Editing a minibinder against a cupin protein

The target is an (S)-ureidoglycine aminohydrolase cupin domain-containing protein from Microbacteriaceae, possibly just one domain of it. The site spans several strands and their flanking loops.

Target sequence: MTQHVAVTDVFERIADAGPLQAPLGTSTTGPTQTWLEEFTSDSEKGVHTGFWRCDPGVSEWDFAEIGEVIHVLRGRMTVTEQGGEPVALGPGDVASFPIGWKGTWEITETLEKFYVML

Starting binder, 73 residues: HINLSQEEIRELMRRIGEKFEKYYSKRRRKKLEEILSKDEITPEDLKKAQQILASPPVQRDPDFNILRELVAQ

This is the structural model for those sequences.
């Protein structure tokens, strides 16, 4: 059966998920509020999708065991892989954080994204 | 701040793995079992376990919060 959701409905109801916490985002600028709504999950293939909101802040990310592909729906952020150049992301942009990616996420405007973890 | 015996640490990890079983591939479950089978679970093993057991729904989980604290201390 086709699973489907309207993005505007998701972000109107999205549940408080508590502060951004390790290991998938360790805040360095103090408590940062997150919201989460899961969408699909396939444990056999190791693929999980959903929607996430996070308020401004700086955090360290370590994709040691699973990666992530994001589609930014709202907000602004800059991501910088260790040893690499900063990449600015805004609404409509897509980014990939493969297994092995370590770096910094700086959210400057409350970010809303669709994600695929794989 | 948290002092758990080696067996209490193993039981914590098993509890998280069972609670969120549907989020873990066979590969990730196998990596966890490798850690659980060690005579001594080291601070580095705790960091690995945190990564292996990470998934979006553990963000508010009380057992995963204990694991986070063990890794941080």
């Amino acid at each position: 059966m086709t699973q489907h959701v309207a993005v505007t409905d998701v972000f109107e109801r999205i549940a408080d998920a508590g502060p951004l916490q390790a290991p998938l985002g360790t805040s360095t600028t103090g408590p940062t509020q997150t919201w989460l709504e899961e969408f699909t999950s396939d444990s056999e293939k190791g693929v999980h999708t959903g929607f996430w909101r996070c308020d401004p802040g700086v955090s360290e990310w370590d994709f040691a065991e699973i990666g992530e592909v994001i589609h930014v729906l709202r907000g602004r952020m800059t991501v910088t892989e260790q040893g690499g150049e900063p990449v600015a992301l805004g609404p409509g942009d897509v980014a990939s954080f493969p297994i092995g990616w370590k770096g910094t996420w700086e959210i400057t405007e409350t970010l809303e994204k669709f994600y695929v973890m794989l | 701040h948290i002092n758990l015996s080696q067996e209490e640490i193993r039981e914590l990890m098993r509890r998280i793995g069972e609670k969120f079983e549907k989020y873990y591939s066979k590969r990730r479950r196998k990596k966890l079992e490798e850690i659980l089978s060690k005579d001594e679970i080291t601070p580095e093993d705790l960091k690995k376990a945190q990564q292996i057991l990470a998934s979006p729904p553990v963000q508010r989980d009380p057992d995963f919060n204990i694991l986070r604290e063990l890794v941080a201390q």

Nothing here has been made or tested, and all structures and binding effects are predicted. Each trial edits the working design, the best binder so far. Edits come in pairs and share their outcome.

Trial 1 is Q51N + A54Y. The binder's Q51, in helix 3, rests on target P23 and A64, and its loop residue A54 on target P23 and L24. Is the target now held more firmly?

Prediction: Yes, more firmly, and both edits are kept. N51 adds contact with target E65 and a hydrogen bond to D62, while Y54 reaches target M117. Either could account for the gain.

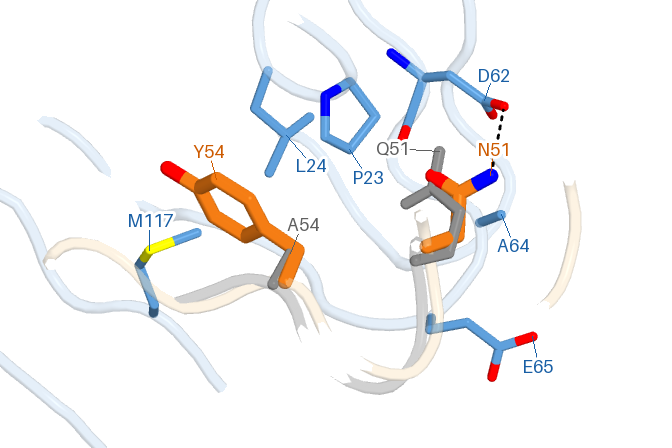
Q51N + A54Y near target P23, L24, D62 and M117, with old side chains gray, new ones orange and target residues blue. These views use one predicted model apiece and draw its polar contacts as dashes; the discussion ignores those that don't recur across predictions.

Trial 2 is Y24T + R60Y, both in loops. Y24 grazes target S43, and R60 forms a salt bridge with target D16. Does this favour binding or disfavour it?

Prediction: Disfavours it. T24 remains peripheral. Y60 hydrogen-bonds to target D16 and the G18 backbone, but the lost charge pairing may matter more.

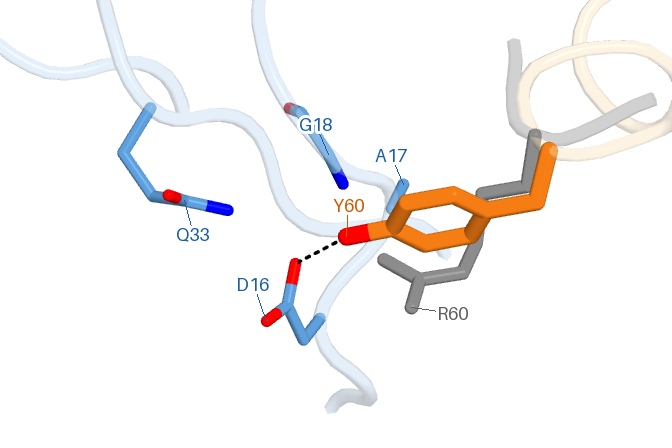
R60Y with target D16, A17 and G18.

Trial 3 is R27V + R28E, in helix 2. R27 bonds to both the carboxylate and backbone of target E65, while R28 brushes target E65 and I66. Would this mature affinity?

Prediction: No, it erodes affinity severely, leaving no reliable binding pose. Valine cannot make those bonds, and a glutamate could repel target E65.

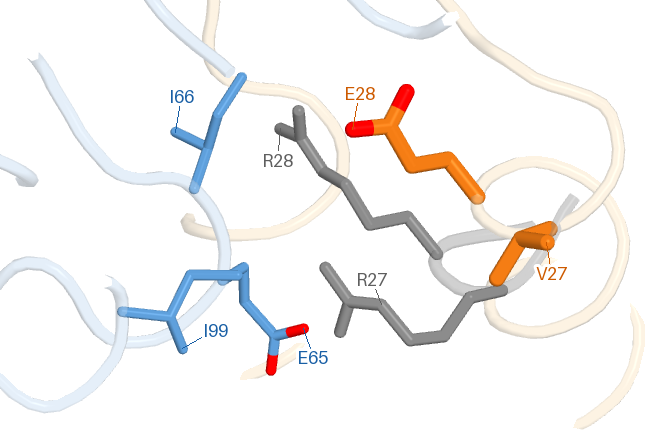
R27V + R28E with target E65, I66 and I99.

Trial 4, R27L + R68Q, replaces the same partner of target E65, along with R68 in helix 4, which lies against target Q21 and hydrogen-bonds to the A22 backbone. What's the verdict?

Prediction: Unfavourable, with much weaker binding and an uncertain placement. Losing R27 is again a suspect, though R68Q may contribute.

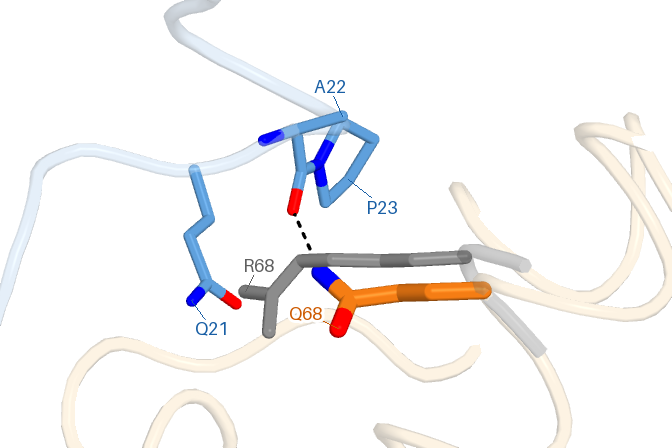
R68Q with target Q21, A22 and P23.

Trial 5 is Y23H + Y54G. The binder's Y23, in helix 1, hydrogen-bonds to target E38 and leans on H48. Y54 covers target P23, L24 and M117. Does binding go down?

Prediction: Yes, it drops sharply, and no dependable complex emerges. Histidine's shorter reach and glycine's missing side chain could both cost packing.

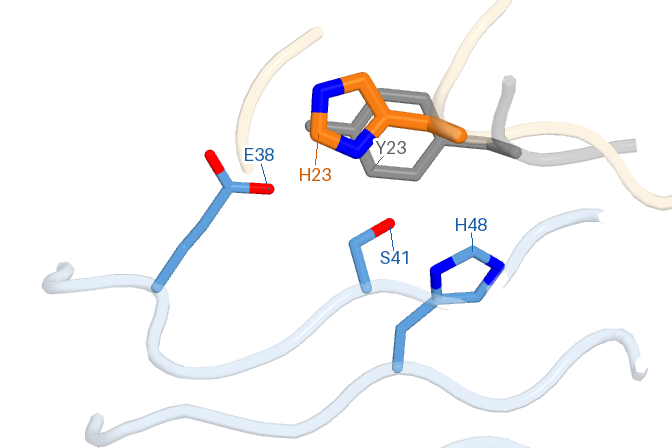
Y23H with target E38, S41 and H48.

Trial 6 is K22S + Y24W. K22, in helix 1, makes a backbone hydrogen bond to target S43, which Y24 only skims. Is the grip any firmer?

Prediction: No, it is looser. Local contacts persist, but N51 loses target P23 and D62, and Y54 loses target M117. Why these distant contacts suffer is unclear.

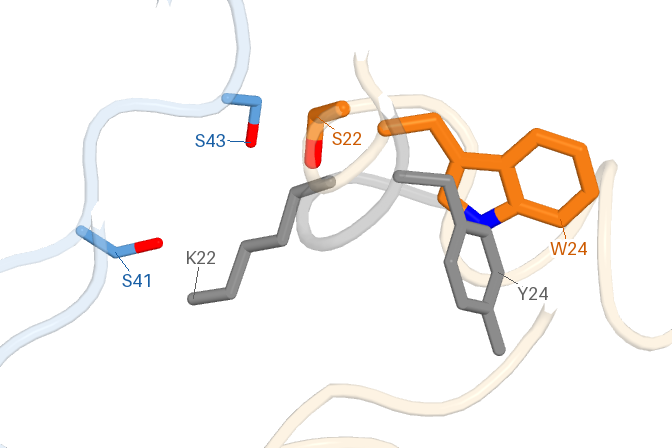
K22S + Y24W with target S41 and S43.

Trial 7, K22Q + R68W, alters the residue bonded to target S43 and the arginine bonded to target A22. Is binding helped or hindered?

Prediction: Hindered. Q22 keeps a backbone bond to target S43. W68 lies against target Q21 and A22 without the hydrogen bond, suggesting that bulk is no substitute there.

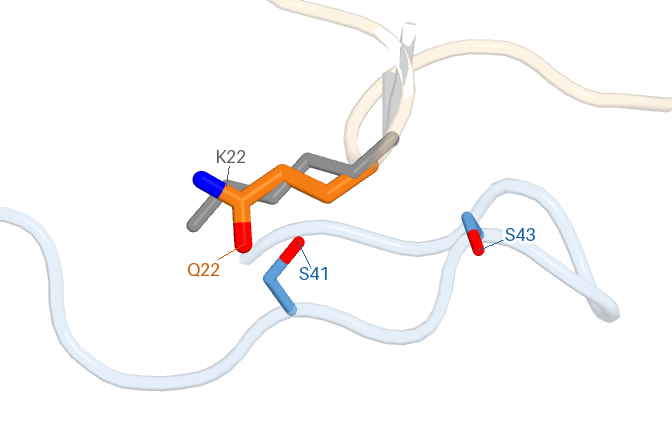
K22Q with target S41 and S43.

Trial 8 is E34K + P56Y. E34, in helix 2, has no lasting target contact, and loop residue P56 sits on target L36, Y115 and M117. Is this an affinity-maturing change?

Prediction: Yes, it matures affinity greatly, and both edits join the working design. Y56 reaches target W52 and W61 and hydrogen-bonds to E68 and K113, while binder S55 gains a bond to target H48. Tyrosine seems to suit a pocket with aromatic walls and charged partners for its hydroxyl. K34 stays off the interface, so Y56 is the likelier cause, though it is not tested alone.

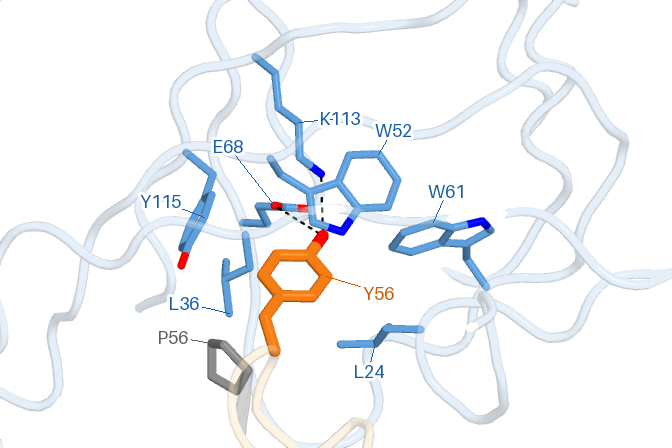
P56Y with target L36, W52, W61, E68, K113 and Y115.

Trial 9 is K47L + F64G. K47, in helix 3, makes no consistent contact, while F64, in helix 4, presses on target P23. How does this pair fare?

Prediction: Very unfavourably for binding, with no trustworthy pose. Glycine removes the ring and may destabilize the helix.

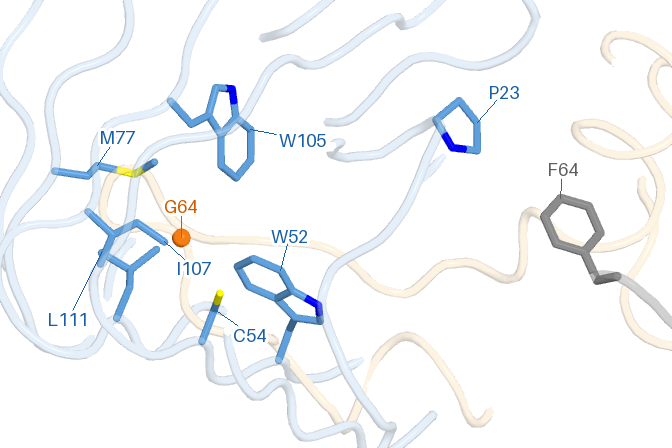
F64G, laid onto the earlier design's pose, with target residues including P23, W52 and W105.

Trial 10 is Y54F + R60K. Y54 rests on target P23 and L24, and R60 engages both the backbone and charge of target D16. Does binding fall?

Prediction: Yes, it falls. F54 keeps its packing and K60 the backbone bond, but the salt bridge goes, as does the bond from S55 to target H48. Positive charge alone may not replace arginine's geometry.

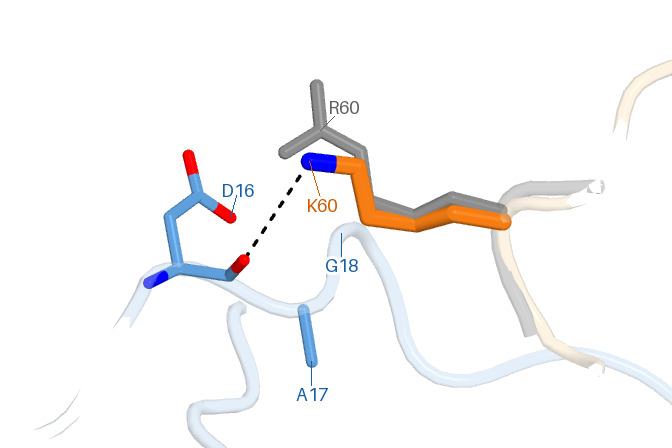
R60K with target D16, A17 and G18.

Trial 11, K47A + F64D, revisits the lysine outside the interface and the ring on target P23. Is the target bound more tightly?

Prediction: No, far less tightly, without a settled pose. Aspartate is probably a poor partner for a nonpolar proline, but K47 changes in both F64 trials and cannot be excluded.

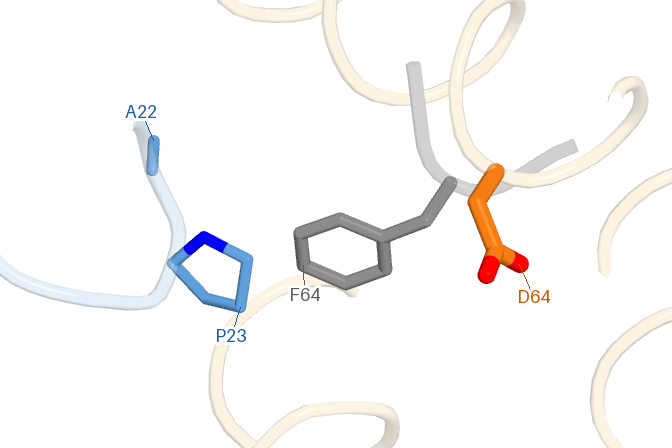
F64D with target A22 and P23.

Trial 12 is R27K + I52M. R27 bonds to target E65, and I52, in helix 3, nestles against it. Does binding benefit or suffer?

Prediction: It suffers badly. M52 still meets target E65, but K27 finds no stable partner. Arginine's broad guanidinium group may be needed to engage carboxylate and backbone together.

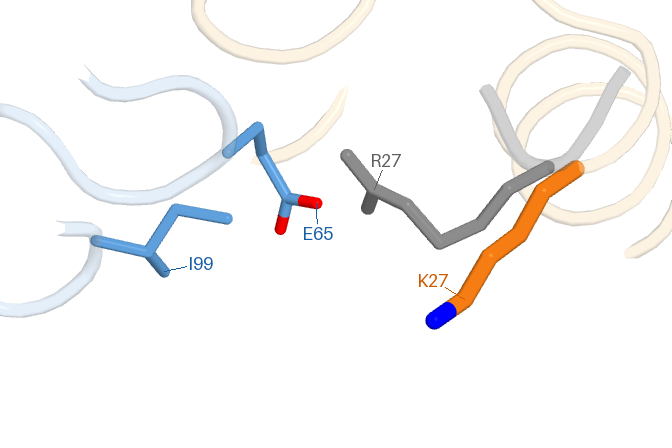
R27K with target E65 and I99.

Trial 13 is Y23F + S25T. Y23 hydrogen-bonds to target E38, and loop residue S25 lightly touches target S43 and G46. Does affinity mature?

Prediction: No, it erodes markedly. F23 keeps its packing but has no hydroxyl for target E38. T25 grazes more of the target loop, while R27 and R28 let go of target E65 and I66. Either loss could matter.

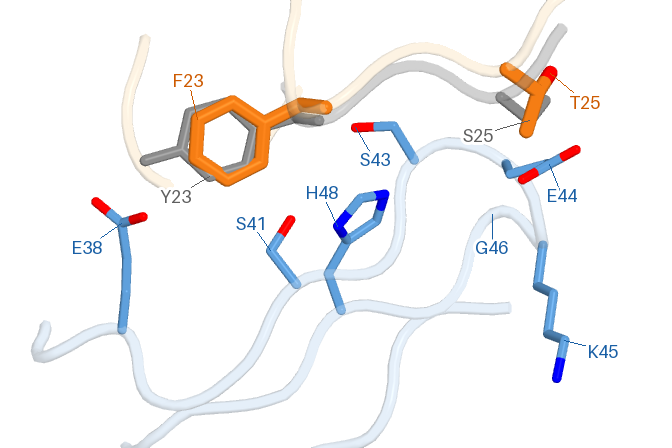
Y23F + S25T with target E38, S43, G46 and H48.

Trial 14 is Y54L + P57K. Y54 lies on target P23 and L24, and loop residue P57 on target L36 and E38. What is the judgment here?

Prediction: Unfavourable, with far weaker binding. L54 adds target I66 and M117, and K57 forms a salt bridge with target E38, yet Y56 loses target W61 and S55 its bond to H48. Removing proline may loosen the loop that positions them.

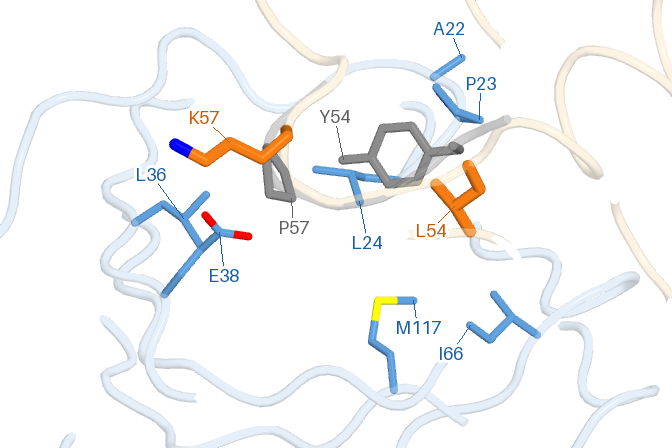
Y54L + P57K with target P23, L24, E38, I66 and M117.

Trial 15 is S25R + R28N. S25 skims target S43 and G46, and R28 now rests on target I66. Does binding decline?

Prediction: Yes, steeply, and the binder cannot be placed with confidence. R25 may crowd the target loop, and N28 may fall short of target I66.

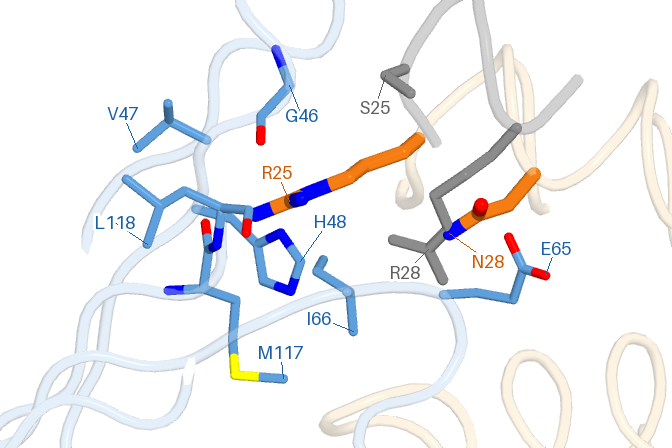
S25R + R28N, laid onto the earlier design's pose, with target G46, H48, E65 and I66.

Trial 16, S25T + Y56L, changes the serine beside target S43 and the tyrosine in the target's W52 and W61 pocket. Is the hold stronger?

Prediction: No, much weaker. L56 touches only target L36, Y115 and M117, as proline did. As in trial 13, T25 comes with R27 losing the target E65 backbone, so both edits may hurt.

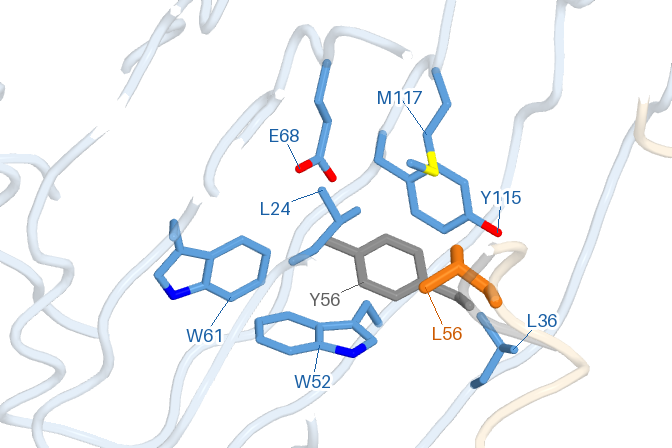
Y56L with target L36, W52, W61, E68 and Y115.

Trial 17 is K48R + Q59N. K48, in helix 3, has no regular target partner, and loop residue Q59 hydrogen-bonds to the target P19 backbone. Is binding favoured or disfavoured?

Prediction: Favoured, and both edits carry forward. R48 remains away from the interface. N59 keeps that bond and adds others to the target A17 backbone and Q21, so the shorter amide probably fits this stretch better.

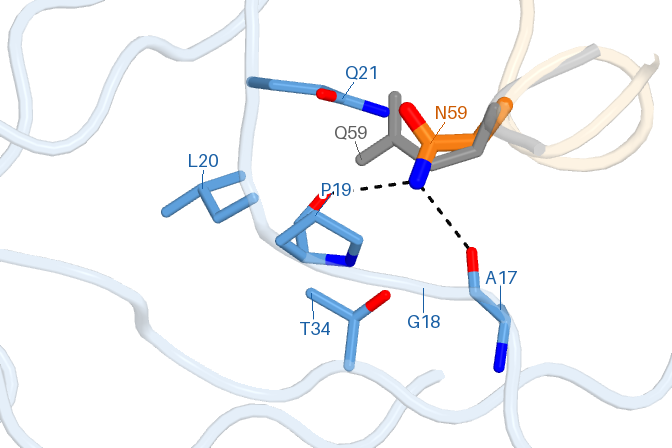
Q59N with target A17, P19 and Q21.

Trial 18 is I52L + Y56V. I52 sits against target E65, and Y56 fills the pocket, bonding to target E68 and K113. Would this count as affinity maturation?

Prediction: No, affinity falls a long way. L52 keeps its contact, but V56 retains only target L36 and Y115. Like leucine, valine appears too short for the pocket and offers no hydroxyl.

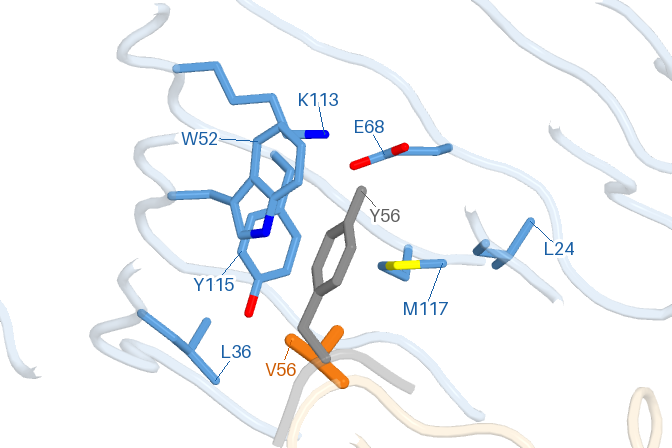
Y56V with target L36, W52, E68, K113 and Y115.

The best design comes from trial 17 and carries E34K + K48R + Q51N + A54Y + P56Y + Q59N. It has a confidently modelled interface and is predicted to bind far better than the start.

Final binder: HINLSQEEIRELMRRIGEKFEKYYSKRRRKKLEKILSKDEITPEDLKRAQNILYSYPVNRDPDFNILRELVAQ

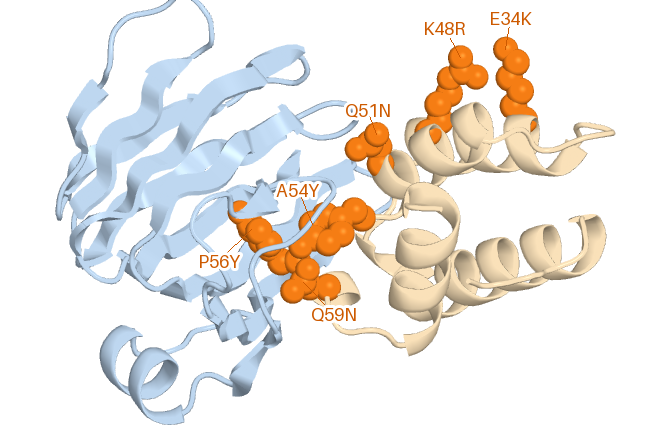
The final complex, with the target pale blue, the binder pale orange and side chains differing from the start as orange spheres.

The predictions favour a binder with tyrosine at 56, its ring among target L36, W52, W61 and Y115 and its hydroxyl bonded to E68 and K113. They favour arginine at 27 for target E65, and tyrosine at 23 for target E38 and H48. Around target P23 they prefer the binder's aromatic Y54 and F64, with P57 retained in the loop. Along the target backbone from D16 to A22, they prefer hydrogen bonds from binder N59, R60 and R68.

Since no edit is tried alone, each preference is an inference. The predictions argue against aliphatic side chains at binder position 56, enlarging S25, stripping away interface rings, and assuming that lysine can stand in for arginine.